Q: The target is a type II toxin-antitoxin system YafQ family toxin from Campylobacterales: MLKLKIENSFKRDVKIAYKQGLKQDEIEPIIHKLLSQELLEPKYKDHKLQGDLKDFRECHIKPDLLLIYQVKQDSLHLVRIGSHSHLFK

The starting nanobody, numbered sequentially along its chain, is: QWQLVESGGGLVQAGGSLRLSCTASGFTYPIFLMGWYRQTAGNEREWVALIFSAGIPSYADSVKGRFTISRDNAKNTVYLQMNSLKPEDTAVYYCTAVSLMSDEPEDDYWGQGTPVTVSS

Predicted complex (target, then binder):
Amino acid sequence: MLKLKIENSFKRDVKIAYKQGLKQDEIEPIIHKLLSQELLEPKYKDHKLQGDLKDFRECHIKPDLLLIYQVKQDSLHLVRIGSHSHLFK
Amino acid sequence: QWQLVESGGGLVQAGGSLRLSCTASGFTYPIFLMGWYRQTAGNEREWVALIFSAGIPSYADSVKGRFTISRDNAKNTVYLQMNSLKPEDTAVYYCTAVSLMSDEPEDDYWGQGTPVTVSS
């Protein structure tokens, strides 16, 4: 099981997401699978990002709620969470 | 101020049982994960068991089938039932908690540790 690391950017993002109605049971199953290095179900649309973000992955917690994360060494890094427009303008 | 208070450690013979508990207080935000790591002298802390707020547990292979983690969200308390203890389980056991919305610079929170000694 990977070690969980939470970036400061994620800590700021997730406060907004919770205020906008994100529930713990919506994110916990995804984080559990990522920590266990299990494949996410197809509905989460998990994939590598391209270009300058090629070392990061993205998945959809909800249709317009994206999780940006990275696995390096033995750690899962939670990097960003938010709508596509918030994260990518 | 936040606090994690562990209890239940001690000296036990091999094959015996102990139950650890850890109560969290003073946290501004909901606790996402709670659980236990352990440490022997000269080594890094080793994952033992973690449990999500929804009650999903995860265990290290070395403790599966012998240890059971549970959580009481109303009390912000996590429990570790340790059965069939072996001398290899001798360590300081640290309670840990993670909140996704922490204002602290650290990613996770740690108790002071509770020693467990399993004699042969």

A: All structures and binding effects here are computed, and none is measured.

Q: In the binder's CDR2, S53 hydrogen-bonds to target Q24 and E28. Is binding preserved, improved or reduced following S53T?

A: It is predicted to be preserved, and the starting design remains the baseline. Threonine keeps a backbone hydrogen bond to target E28 but loses the side-chain bonds, which suggests they contribute little.

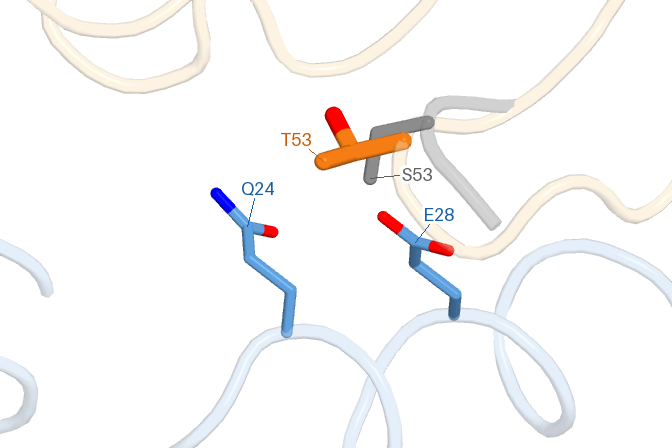
S53T beside target Q24 and E28, with the old side chain gray, the new one orange and target residues blue. Dashes in these pictures mark polar contacts in a single prediction; the text goes by what most predictions agree on, which may be fewer bonds.

Q: Binder S102, in CDR3, only grazes target K11 and K15. How would S102D change engagement?

A: Modelled engagement is about the same, so serine stays. Aspartate gains a backbone hydrogen bond to target K11, but its charge finds no salt bridge with either lysine.

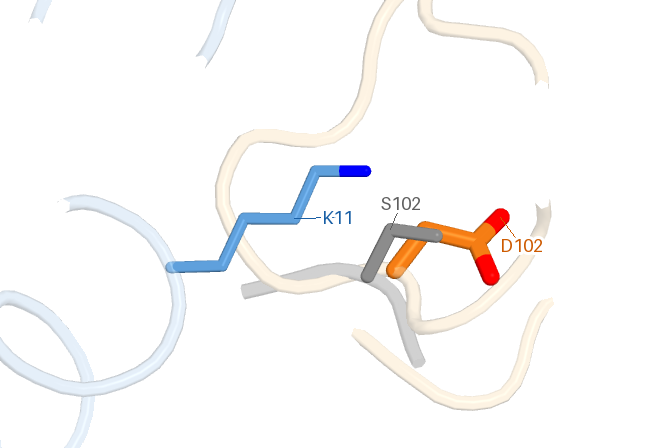
S102D with target K11.

Q: Binder L50 in CDR2 brushes target M1, and S99 in CDR3 brushes target I6. Does L50P/S99N lose or gain affinity?

A: It loses predicted affinity and is dropped. Neither new residue holds a steady contact, and binder L100 trades target F10 for V14, among other shifts. Proline may distort the backbone, though its effect cannot be separated from asparagine's.

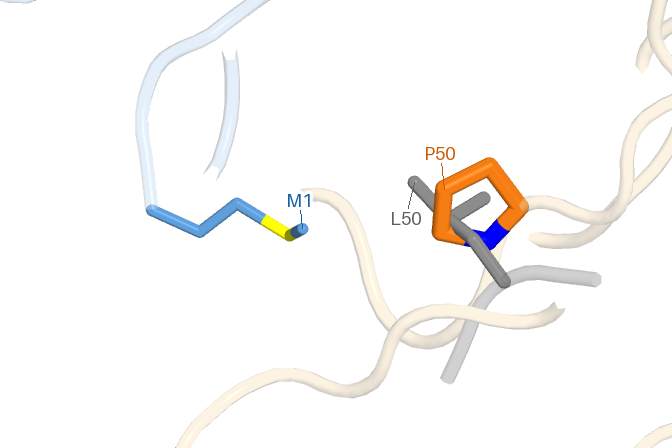
L50P with target M1.

Q: In CDR3, binder D103 forms a salt bridge with target K15, while D107 rests against target K5 and I6. Does D103Y/D107I improve on the baseline?

A: No, computed binding declines. Tyrosine packs against and hydrogen-bonds to target K15, and isoleucine meets target I6 and K11. Removing two negative charges near these lysines may cost more than the packing returns.

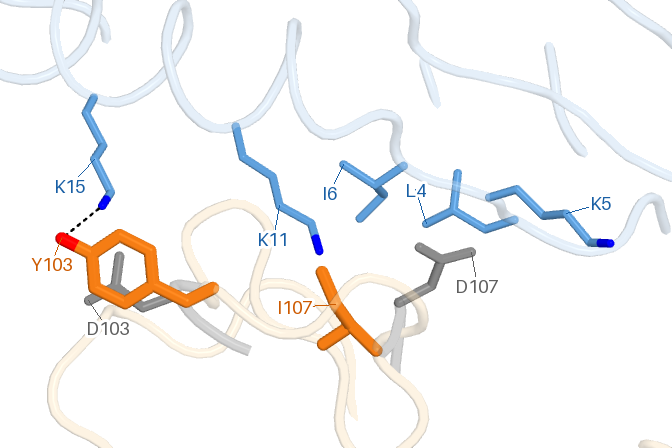
D103Y/D107I with target L4, K5, I6, K11 and K15.

Q: If we make D107E, lengthening the acid beside target K5 and I6, do we lose affinity?

A: No, predicted affinity is kept, and the baseline stands. Glutamate only skims target I6, so close packing here seems dispensable, at least while the charge remains.

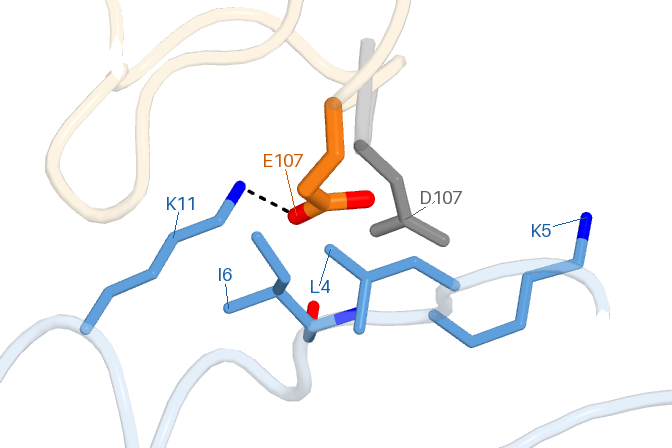
D107E with target L4, K5, I6 and K11.

Q: Binder F32, in CDR1, lies against target L4, E28 and I31. Does F32H preserve, improve or reduce binding?

A: Predicted binding improves, and F32H enters the baseline. Histidine exchanges that packing for a hydrogen bond to target Y18, and binder S102 gains a backbone bond to target K11. A smaller, polar ring probably suits this spot because it can pair with the tyrosine hydroxyl.

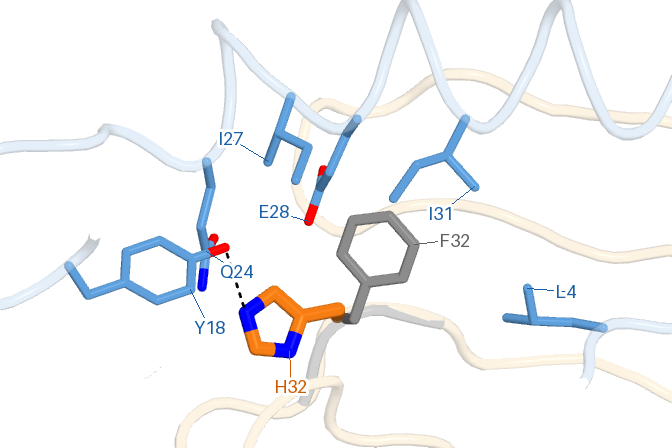
F32H with target L4, Y18, Q24, I27, E28 and I31.

Q: Binder F52, in CDR2, covers E28, I31 and H32 on a target helix. How would F52N change engagement?

A: It greatly weakens modelled engagement. Asparagine reaches only target E28, and binder A54 and I56 also lose contacts with the helix. A small polar side chain apparently cannot replace the broad hydrophobic ring.

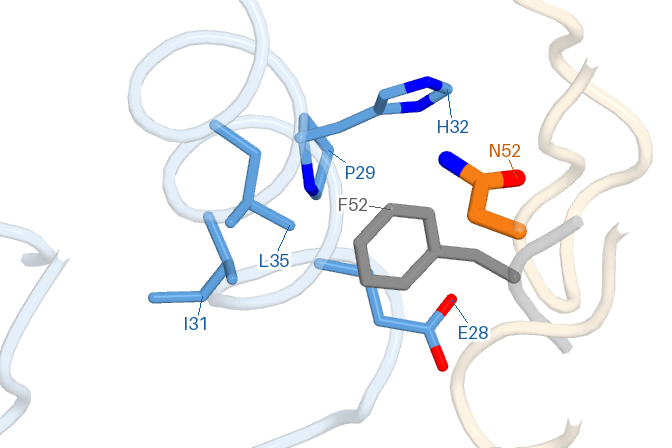
F52N with target E28, P29, I31, H32 and L35.

Q: Does F52M, at that same helix contact, lose or gain affinity?

A: It loses predicted affinity, so phenylalanine stays. Methionine still touches target E28, I31 and H32, so the contacts alone do not explain the loss. A flat, rigid ring may fit better than a flexible chain.

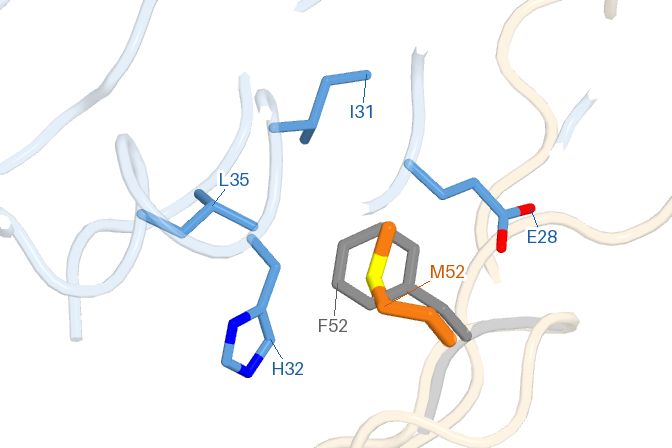
F52M with target E28, I31, H32 and L35.

Q: Binder S53 still hydrogen-bonds to target Q24 and E28. Compared with the baseline, does S53N improve binding?

A: No, binding is expected to decline. Asparagine engages target Q24 and keeps the backbone bond to E28, but loses the side-chain bond to it. Threonine tolerates that loss, so the cause may lie elsewhere: binder Y29 comes off target K15, and binder L100 off target F10.

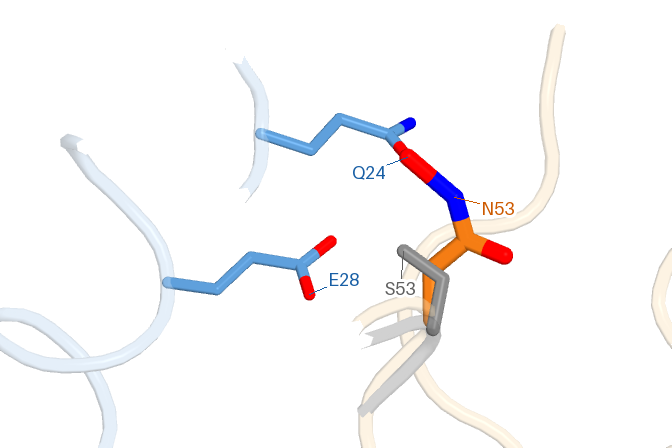
S53N with target Q24 and E28.

Q: Binder H32 bonds to target Y18, and L100 in CDR3 nestles against target I6, F10 and I31. If we make H32F/L100F, do we lose affinity?

A: Yes, computed affinity falls, and neither substitution is kept. Binder F32 returns to target L4, E28 and I31, while F100 contacts target I6, F10, V14, Y18 and L78. The wider packing may not repay the lost histidine bond, but neither substitution is isolated here.

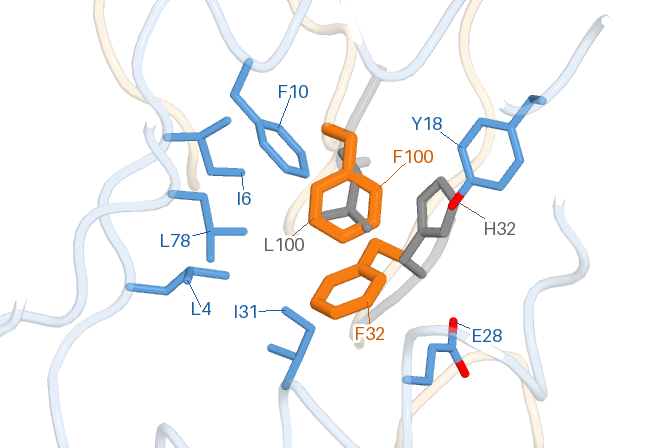
H32F/L100F with target L4, I6, F10, Y18, E28, I31 and L78.

Q: Binder S53 and A54 both make backbone hydrogen bonds with target E28, alongside serine's side-chain bonds. Is binding preserved, improved or reduced following S53R/A54V?

A: It is predicted to improve, and both join F32H in the baseline. The backbone bonds persist, arginine leans on target Q24, and valine meets target Q24, D25 and E28. Fuller coverage of the helix plausibly explains the pair's gain.

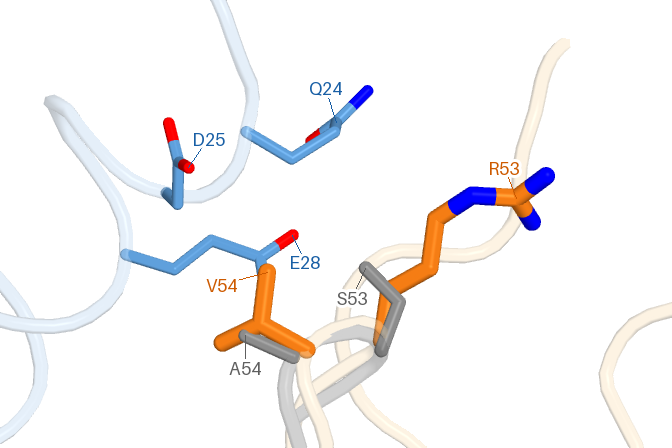
S53R/A54V with target Q24, D25 and E28.

Q: On this baseline, binder H32 still bonds to target Y18. How would H32F alone change engagement?

A: It sharply weakens predicted engagement, so histidine stays. Phenylalanine regains target L4, E28 and I31 but gives up the Y18 bond, and binder S58 loses target M1 and H32. This supports a preference for a hydrogen-bonding ring here.

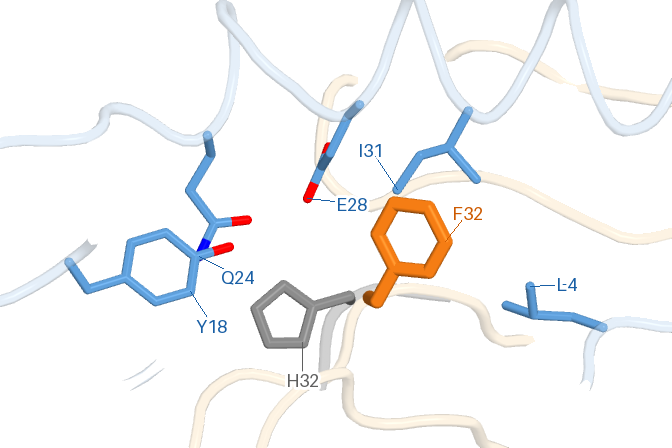
H32F with target L4, Y18, Q24, E28 and I31.

Q: Binder R53 rests on target Q24 and makes a backbone bond with target E28. Does R53I lose or gain affinity?

A: Neither gain nor loss is predicted, and arginine stays. Isoleucine makes the same contacts, suggesting that positive charge is unnecessary here.

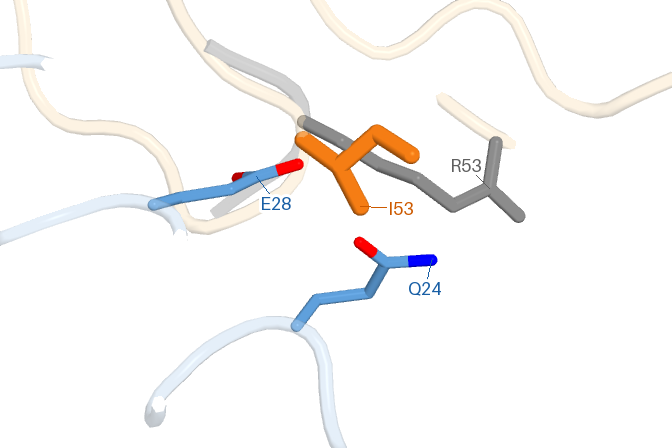
R53I with target Q24 and E28.

Q: Binder I56, in CDR2, sits against target P29 and H32, while D103 pairs with target K15. Does I56R/D103W improve binding?

A: No, modelled binding declines steeply. Arginine scarcely reaches target H32, and tryptophan only brushes target K11 and K15. Losing both hydrophobic packing and a salt bridge is the likely cause, with each one's share unknown.

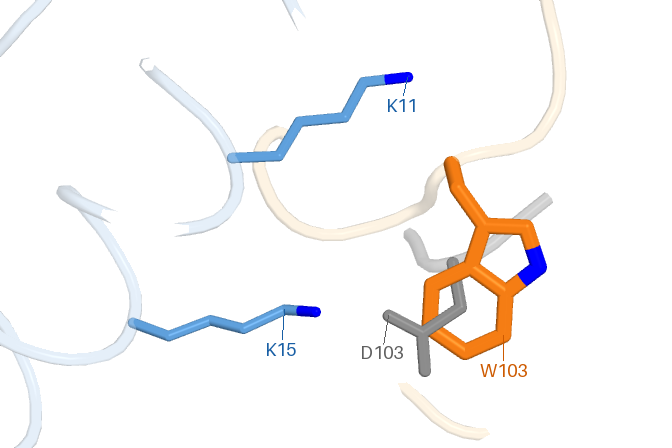
D103W with target K11 and K15.

Q: Binder F52 now contacts target E28, I31, H32 and L35. If we make F52L, do we lose affinity?

A: Yes, predicted affinity falls a long way. Leucine keeps target E28 and H32 but misses I31 and L35. As with methionine, hydrophobicity seems insufficient without the ring's shape.

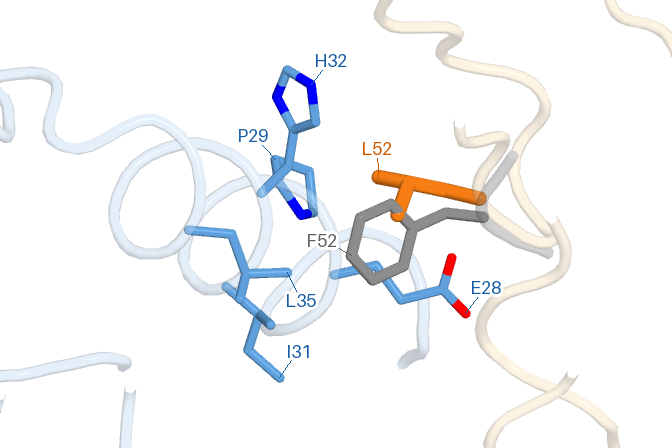
F52L with target E28, P29, I31, H32 and L35.

Q: Binder D108, in CDR3, has no lasting contact with the target. Does D108Y preserve, improve or reduce binding?

A: Computed binding improves, and D108Y joins the baseline. Tyrosine packs against target L4 and hydrogen-bonds to its backbone. Its length and hydroxyl probably let it engage a strand that aspartate leaves untouched.

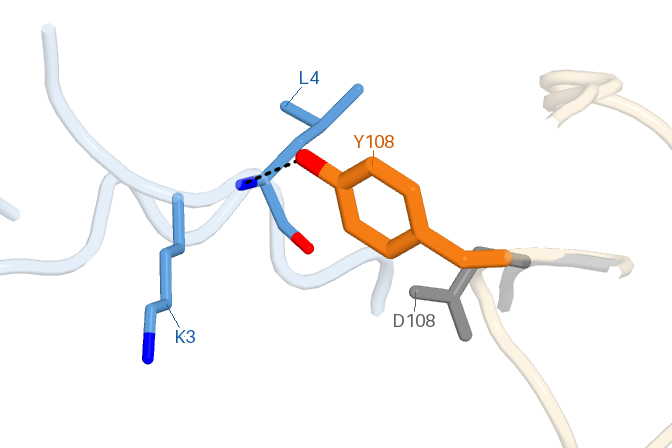
D108Y with target K3 and L4.

Q: Which design ranks highest overall?

A: The F32H/S53R/A54V/D108Y variant has a confidently modelled interface and is predicted to bind far better than the start: QWQLVESGGGLVQAGGSLRLSCTASGFTYPIHLMGWYRQTAGNEREWVALIFRVGIPSYADSVKGRFTISRDNAKNTVYLQMNSLKPEDTAVYYCTAVSLMSDEPEDYYWGQGTPVTVSS

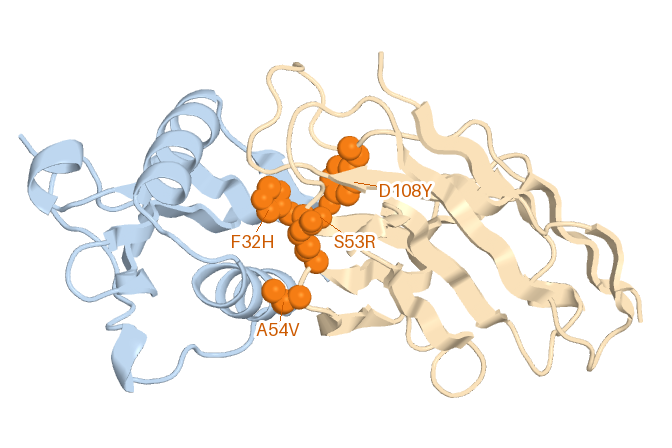
The whole final complex, with the target pale blue, the binder pale orange and side chains that differ from the start as orange spheres.

Q: What does this target want from a binder?

A: The predictions favor three different rings on the binder: histidine at 32 to bond with target Y18, phenylalanine at 52 to cover the target helix from E28 to L35, and tyrosine at 108 to reach target L4. They also favor valine at 54 together with arginine or isoleucine at 53, keeping the backbone bonds to target E28.

Less certainly, since these positions change only in pairs, they favor keeping binder I56 and L100 for hydrophobic packing and D103 for its salt bridge with target K15. They disfavor phenylalanine at binder position 32, asparagine at 53, the L50P/S99N pair, and replacing the ring at 52 with asparagine, leucine or methionine.